User: The target is a Nif11 domain-containing protein from Bacteroidota: MALGKAIRFIRQASFDKEFRKACYNVETKEELLQILDFNDAEFEDAFNMELVKCQTSEQADMIYQLKSWYHMI

The starting antibody Fv, numbered sequentially along its heavy (H:) and light (L:) chains, is: VH: QVQLVQSGAEVKKPGASVKVSCKAFGYTFTKSFIHWVRQAPGQGLEWVGWIRPASGKTNYAQKFQGRVTMTRDTSISTAYMELSRLRSDDTAVYYCARMELEPFYLDIWGQGTMVTVSS VL: DIQMTQSPSSVSASVGDRVTIACRASESIVSFLNWYQQRPGKAPQLLIYAASNLESGVPSRFSGSGSGTDFTLTINSLQPEDFATYYCQQNFDLTYTFGGGTKLEIK

Folding the sequences together gives this model.
């Protein structure tokens, strides 16, 4: 039941610059997921759900960048 | 002062390998990504791959899969790129570059390392 | 890997001219395109990020536009210091491929 956790993560990382920067500093994806408690499939589902909700291109660009970063760590 | 300092020029024969180093100064090495980009004489920029120093995770351009290995040593803030089975068309200047986040772009470039492959 | 095709490969122009450089992606990259300028003997420098945003310190005569697969860099009123090679680079997927470059020569 971690889809809700993935949705909340994407929302918080989208608007909270300090939280987002802290996420960028994690050493491994495993470290991040131990704290946030969701998997790759749940992240993808949450990303698609949050993308549909974006009202501006700036909002969409932010969550696209977050997705890219998530798959690079 | 933020900078990337690369190892010196190399001359290699076809079939050999080369390992180029890239030492980071003035920032926390594990908090960003290092890209490798090459430029053959008179030619354009060609992306080779990236490494994430924090985890050692890599991603390579398909053209270089199986011939390139990127590594790092976080204790000395140094990234490495090794290219094997060299051929004459690998002759190029090889750059390392730091990737800035928000936005994602290559902001600090090393001075480049000339690798010449000739018989 | 997403392929980036730049055109033209070179252009000759005079000071004061308007120059347009095109970049096409093999699949949609949304707006995740950077433009770099490389002067002879120098490392590349960022001009534009996210297709249309000027980097700090870049003259307003530079502009970028486009989304999806088709992108354009425009230099209005070309200056002598704009003699350089220009590269697009996508940063949408896990690869960071460059276009082939456009060499701008002062006529």
């Amino acid at each position: 039941m971690a889809l809700g956790k993935a949705i909340r993560f994407i929302r918080q990382a989208s608007f909270d610059k300090e939280f987002r920067k802290a996420c960028y500093n994690v050493e491994t994806k495993e470290e991040l997921l131990q704290i946030l408690d969701f998997n790759d499939a749940e992240f993808e589902d949450a990303f698609n759900m949050e993308l549909v909700k974006c009202q501006t291109s700036e909002q969409a660009d932010m969550i696209y960048q977050l997705k890219s970063w998530y798959h690079m760590i | 002062q933020v900078q990337l300092v690369q190892s010196g020029a190399e001359v290699k024969k076809p079939g050999a390998s080369v390992k180029v180093s890239c030492k980071a100064f003035g920032y926390t090495f594990t908090k960003s990504f290092i890209h490798w980009v090459r430029q053959a004489p008179g030619q354009g920029l060609e992306w080779v791959g990236w490494i994430r120093p924090a985890s050692g995770k890599t991603n390579y351009a398909q053209k270089f899969q199986g011939r390139v290995t990127m590594t790092r040593d976080t204790s000395i803030s140094t990234a490495y790129m090794e290219l094997s089975r060299l051929r004459s068309d690998d002759t190029a200047v090889y750059y390392c570059a730091r990737m800035e986040l928000e936005p994602f772009y290559l902001d600090i470039w090393g001075q480049g390392t000339m690798v010449t492959v000739s018989s | 890997d997403i392929q980036m095709t730049q055109s033209p490969s070179s252009v000759s122009a005079s000071v004061g001219d308007r120059v347009t450089i095109a970049c096409r992606a093999s699949e949609s990259i949304v707006s995740f395109l950077n433009w770099y300028q490389q002067r002879p003997g120098k490392a590349p420098q960022l001009l534009i990020y996210a297709a249309s945003n000027l980097e700090s310190g870049v003259p307003s005569r530079f502009s970028g536009s486009g989304s999806g697969t088709d992108f354009t860099l425009t230099i209005n009123s070309l200056q002598p210091e704009d003699f350089a090679t220009y590269y697009c680079q996508q940063n949408f997927d896990l690869t960071y491929t460059f276009g082939g470059g456009t060499k701008l020569e002062i006529k």

Reply: All structures and outcomes here are computed predictions, plausible but unconfirmed by measurement.

User: Do H:Trp50 to Leu and H:Arg52 to Lys make this a weaker binder?

Reply: Yes, it is predicted to be weaker. The smaller leucine only grazes target Met72, where tryptophan packs. Lysine keeps the charge and the contact with target Ile73, but loses arginine's hydrogen bonds to the target backbone at Val26 and Glu27. Either loss could matter.

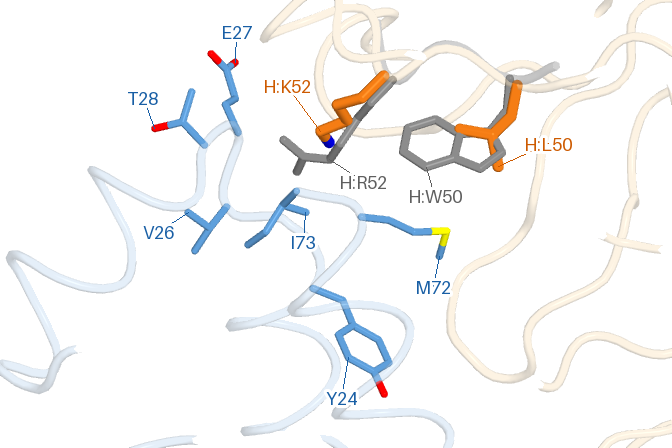
H:Arg52 to Lys and H:Trp50 to Leu, old side chains gray and new orange, with target residues including Val26, Glu27 and Met72 in blue. Dashes in these pictures mark polar contacts in a single prediction; the text counts only contacts that most of the models share.

User: Would H:Leu101 to Phe with L:Val30 to Leu be preferred over the running best?

Reply: Yes, it is predicted to bind better and becomes the running best. H:Leu101 touches only target Tyr24, whereas phenylalanine also reaches Trp69 and Ile73, plausibly filling that hydrophobic patch better. L:Leu30 keeps valine's contact with target Tyr64.

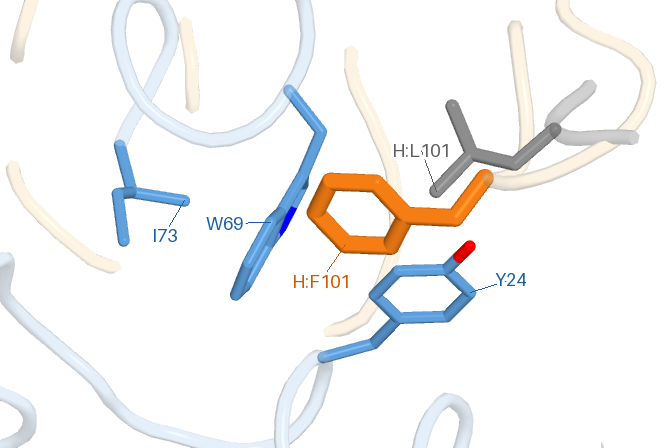
H:Leu101 to Phe beside target Tyr24, Trp69 and Ile73.

User: How do H:Glu102 to Leu and L:Phe32 to Leu affect the bound state?

Reply: The modelled bound state is greatly destabilised. Glutamate forms a salt bridge with target Arg20 and a hydrogen bond to Tyr24. Leucine can make neither, and lies against target Met62, Gln65 and Leu66 instead. L:Leu32 retains target Asp61 and Gln65 but loses Tyr64.

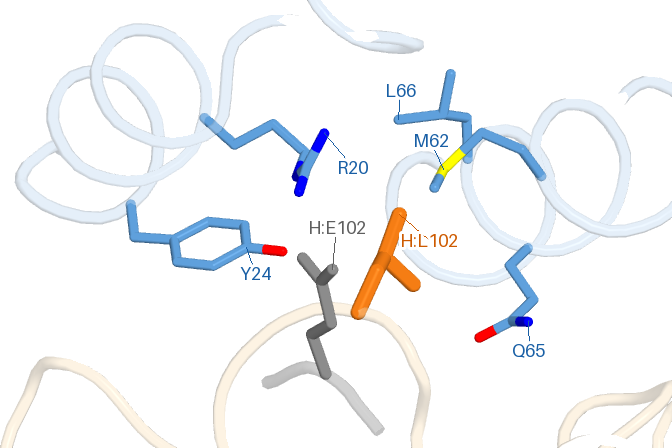
H:Glu102 to Leu among target Arg20, Tyr24, Met62, Gln65 and Leu66.

User: Would H:Phe101 to His, H:Phe104 to Val and L:Phe92 to Pro make binding worse or better?

Reply: Predicted binding is about the same, so the running best stays. Histidine's ring still meets target Tyr24 and Trp69, though not Ile73, and valine preserves the contact with target Gln65. Proline gives up target Tyr64 and merely brushes Ser68, suggesting that the L:Phe92 ring is dispensable.

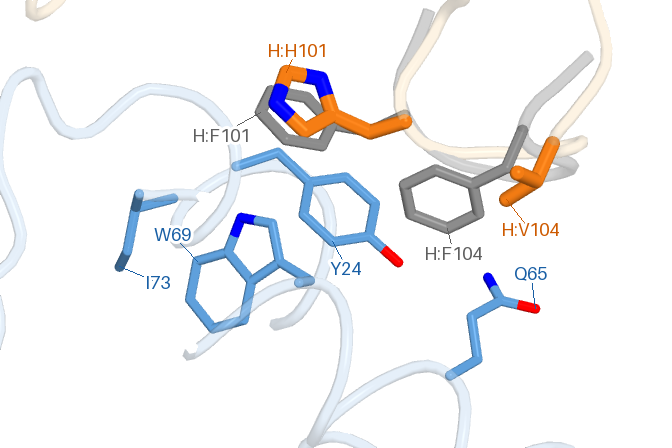
H:Phe101 to His and H:Phe104 to Val near target Tyr24, Gln65, Trp69 and Ile73.

User: Are H:Ala54 to Gly and H:Glu102 to Leu bad news for binding?

Reply: Yes, very bad news in the prediction. Alanine only skims target Glu27, while glutamate bonds to Arg20 and Tyr24. This variant cannot be placed reliably on the target, so no new contacts explain the result, but removing the glutamate again accompanies a large drop.

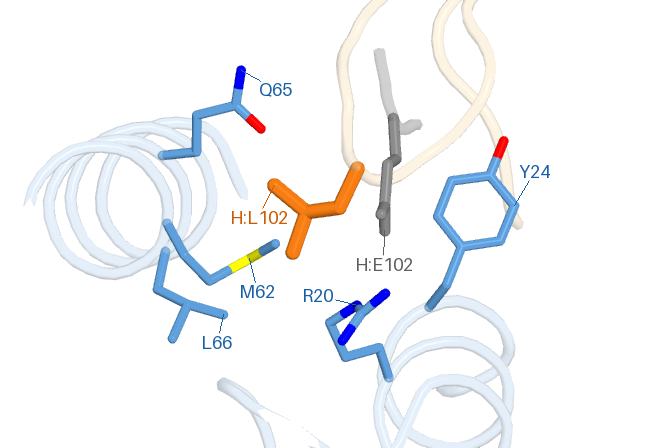
H:Glu102 to Leu with target residues including Arg20 and Tyr24.

User: Would H:Phe101 to Leu, H:Glu102 to Leu and L:Phe32 to Leu be expected to raise or lower binding?

Reply: Lower it sharply, most likely. H:Leu101 keeps target Tyr24 but trades Trp69 and Ile73 for Lys21, and L:Leu32 loses target Tyr64. H:Leu102 rests against target Arg20 without pairing with its charge, so packing appears a poor replacement for the salt bridge.

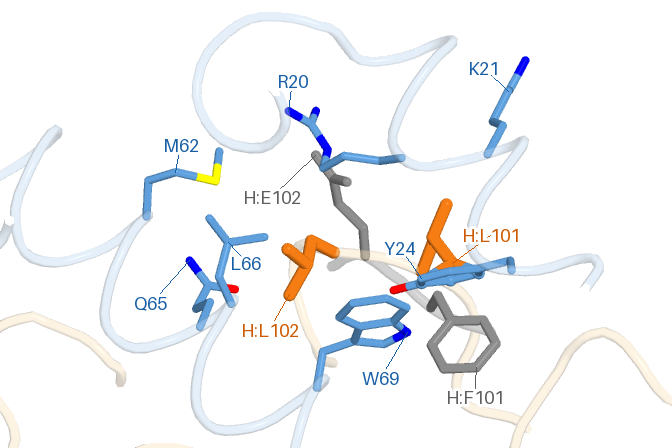
H:Glu102 to Leu and H:Phe101 to Leu near target Arg20, Lys21, Tyr24 and Trp69.

User: Do H:Trp50 to Met and H:Phe101 to Leu weaken the binder?

Reply: Yes, predicted binding is weaker. Methionine still sits against target Met72, though without tryptophan's broad face. Leucine holds target Tyr24 but no longer reaches Trp69 or Ile73. The loss of either ring could be responsible.

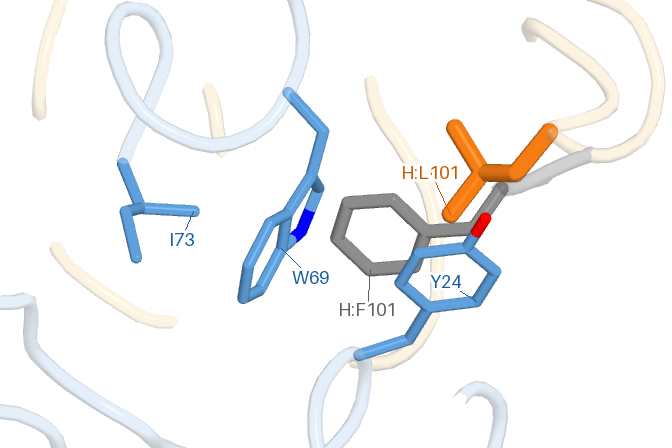
H:Phe101 to Leu beside target Tyr24, Trp69 and Ile73.

User: Would a variant with L:Phe32 to Leu, L:Asn91 to His and L:Tyr96 to Phe be preferred?

Reply: Yes, it is computed to bind better, and all three substitutions carry forward. Histidine packs against target Gln65, where asparagine has no steady contact. L:Phe96 stays on target Met72 without the hydroxyl, which may suit that nonpolar neighbour. L:Leu32 again loses target Tyr64, so its earlier setbacks probably owe more to the accompanying removal of H:Glu102.

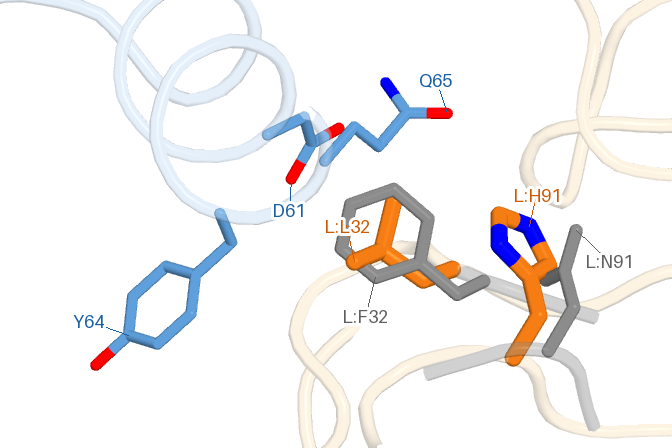
L:Phe32 to Leu and L:Asn91 to His near target Asp61, Tyr64 and Gln65.

User: What do L:Ser31 to Lys and L:Phe96 to Arg do to the bound state?

Reply: It is predicted to be strongly destabilised. Serine hardly touches target Asp61, and lysine gains a salt bridge with target Glu58. Arginine, however, only grazes target Ser68 and Met72. Putting a charge where a ring lies against methionine probably costs more than the new bridge returns.

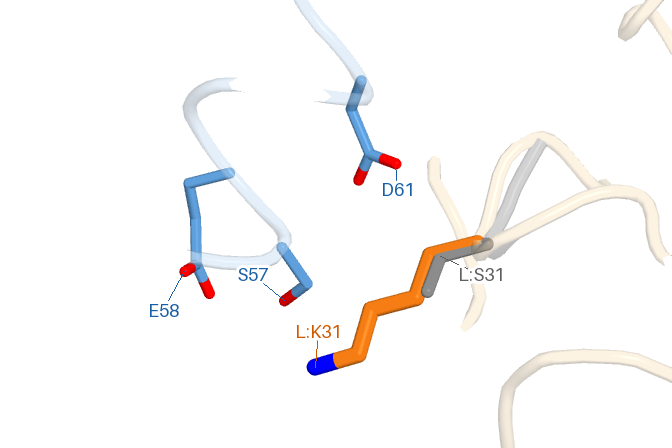
L:Ser31 to Lys beside target Ser57, Glu58 and Asp61.

User: Would H:Arg52 to Lys, L:Ser31 to Gly and L:Leu32 to Phe make binding worse or better?

Reply: Worse, according to the prediction. Lysine again drops the backbone hydrogen bonds to target Val26 and Glu27, the likeliest cause. Glycine, like serine, scarcely meets target Asp61, and phenylalanine regains target Tyr64 without rescuing the variant.

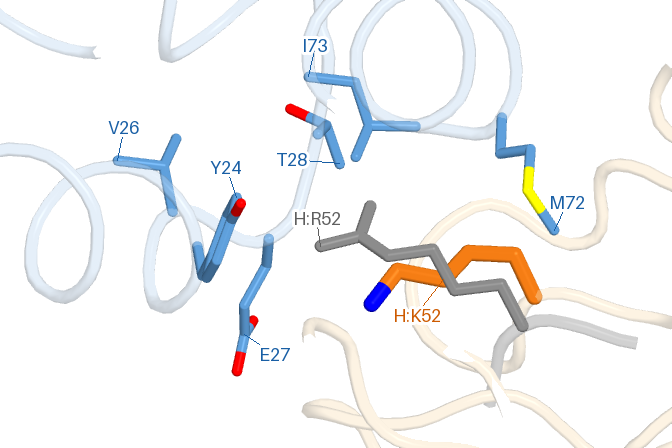
H:Arg52 to Lys near target Val26, Glu27, Met72 and Ile73.

User: Are H:Lys31 to Arg, H:Phe101 to Leu and L:Phe92 to Trp bad news?

Reply: Yes, for predicted binding. Arginine turns a glancing contact with target Asn25 into a hydrogen bond to its backbone, and L:Trp92 keeps target Tyr64 while its own backbone bonds to Ser68. But leucine loses target Trp69, and H:Glu102 loses its hydrogen bond to target Tyr24, which may outweigh those gains.

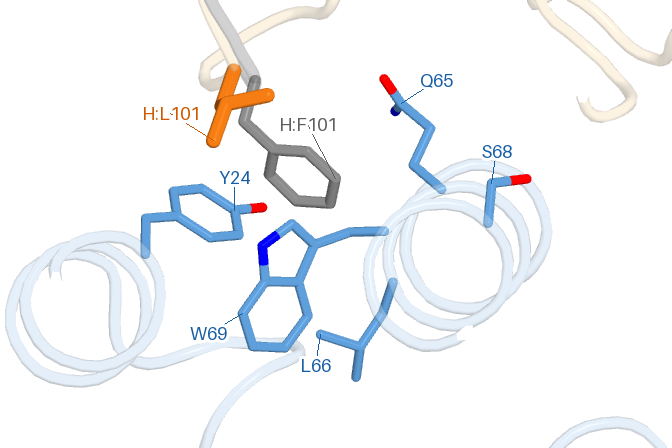
H:Phe101 to Leu with target residues including Tyr24 and Trp69.

User: Should H:Lys57 to Ala and L:Leu30 to Met raise or lower binding?

Reply: They are expected to lower it greatly. Alanine removes a like-charge pairing with target Lys29, but also lysine's hydrogen bond to the target His71 backbone. Methionine keeps target Ala60 and Tyr64 and adds Asp61. The lost bond is the clearer suspect, though neither substitution is tested alone.

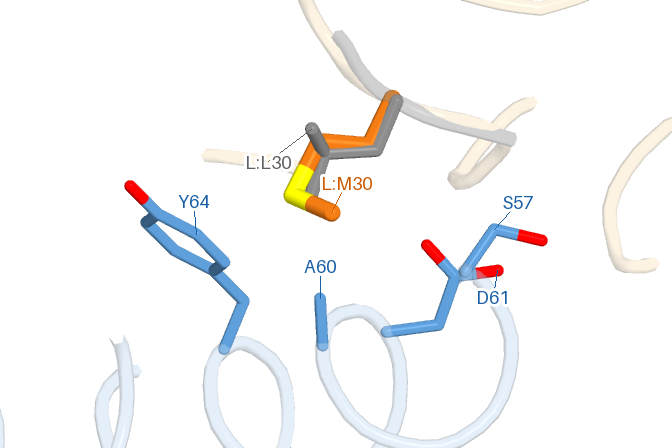
L:Leu30 to Met beside target Ala60, Asp61 and Tyr64.

User: Do H:Lys57 to Leu, H:Met99 to Val and H:Phe101 to Leu give a weaker binder?

Reply: Yes, far weaker, as modelled. In the running best, lysine bonds to target His71, methionine touches Met72, and phenylalanine covers Tyr24 and Trp69. The variant's placement is too uncertain to read contacts from, although a leucine side chain cannot supply lysine's hydrogen bond.

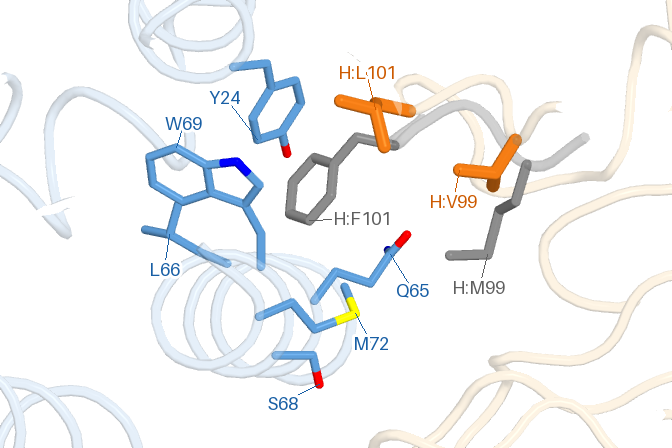
H:Phe101 to Leu and H:Met99 to Val with target Tyr24, Trp69 and Met72.

User: Would H:Phe33 to Thr with H:Arg52 to Tyr be preferred over the running best?

Reply: Yes, it is predicted to bind better and takes over as the running best. Threonine still contacts target Met72. Tyrosine loses the bond to target Val26, but keeps the Glu27 backbone bond and the Ile73 contact, and now packs against Glu27 too. H:Thr30 and H:Lys31 also engage that glutamate, so a closer fit around this target loop may explain the gain.

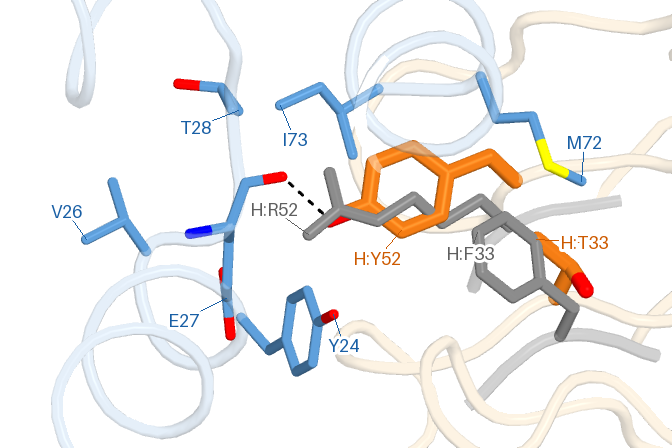
H:Arg52 to Tyr and H:Phe33 to Thr near target Val26, Glu27, Met72 and Ile73.

User: How do H:Tyr52 to Ser and L:Ser31 to Thr affect the bound state?

Reply: The computed bound state is destabilised. The short serine bonds to the target backbone at Met72 instead of Glu27 and gives up tyrosine's packing, while H:Thr30 and H:Ala54 also lose target Glu27. L:Thr31 still hydrogen-bonds to target Asp61, so the heavy-chain substitution seems likelier to be responsible.

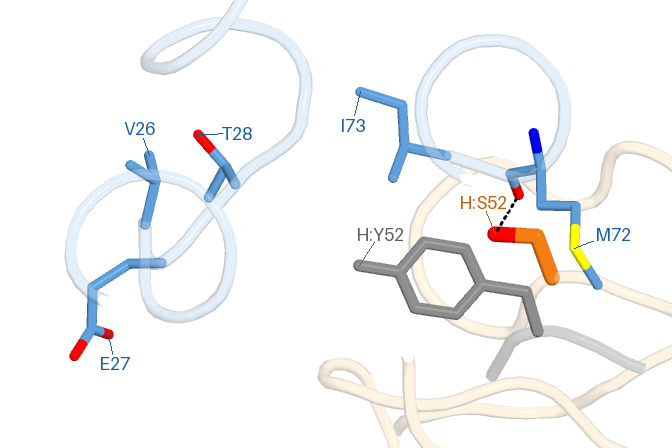
H:Tyr52 to Ser beside target Glu27, Met72 and Ile73.

User: Which design is best overall, and what does this target want?

Reply: The best carries H:Phe33 to Thr, H:Arg52 to Tyr, H:Leu101 to Phe, L:Val30 to Leu, L:Phe32 to Leu, L:Asn91 to His and L:Tyr96 to Phe. It is predicted to bind far better than the start, with a confidently modelled interface.

Its sequence is: VH: QVQLVQSGAEVKKPGASVKVSCKAFGYTFTKSTIHWVRQAPGQGLEWVGWIYPASGKTNYAQKFQGRVTMTRDTSISTAYMELSRLRSDDTAVYYCARMEFEPFYLDIWGQGTMVTVSS VL: DIQMTQSPSSVSASVGDRVTIACRASESILSLLNWYQQRPGKAPQLLIYAASNLESGVPSRFSGSGSGTDFTLTINSLQPEDFATYYCQQHFDLTFTFGGGTKLEIK

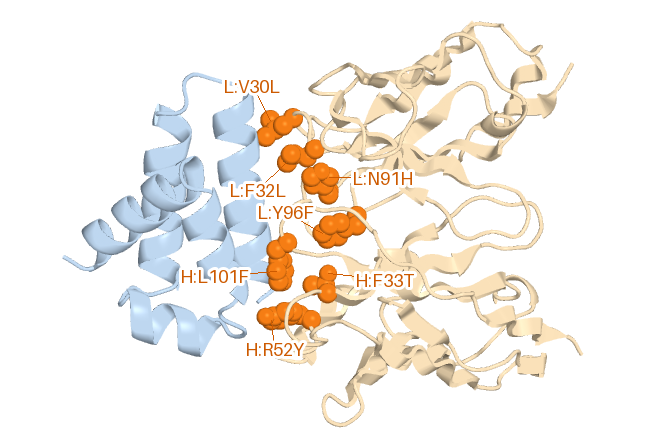
The final complex, with the target pale blue, the binder pale orange and substituted side chains as orange spheres.

Because the substitutions come in groups, individual roles are inferred. The predictions favor three polar anchors: H:Glu102 for target Arg20 and Tyr24, H:Lys57 for the target His71 backbone, and a side chain such as H:Tyr52 that hydrogen-bonds to the target Glu27 backbone. They also favor rings on the hydrophobic surface, with H:Phe101 against target Tyr24 and Trp69, and H:Trp50 and L:Phe96 around target Met72. L:Leu30, L:Leu32 and L:His91 supply packing along the target helix from Ala60 to Gln65.

They argue against nonpolar replacements for H:Glu102 or H:Lys57, lysine or serine in place of H:Tyr52, aliphatic replacements for H:Trp50 or H:Phe101, and arginine in place of L:Phe96.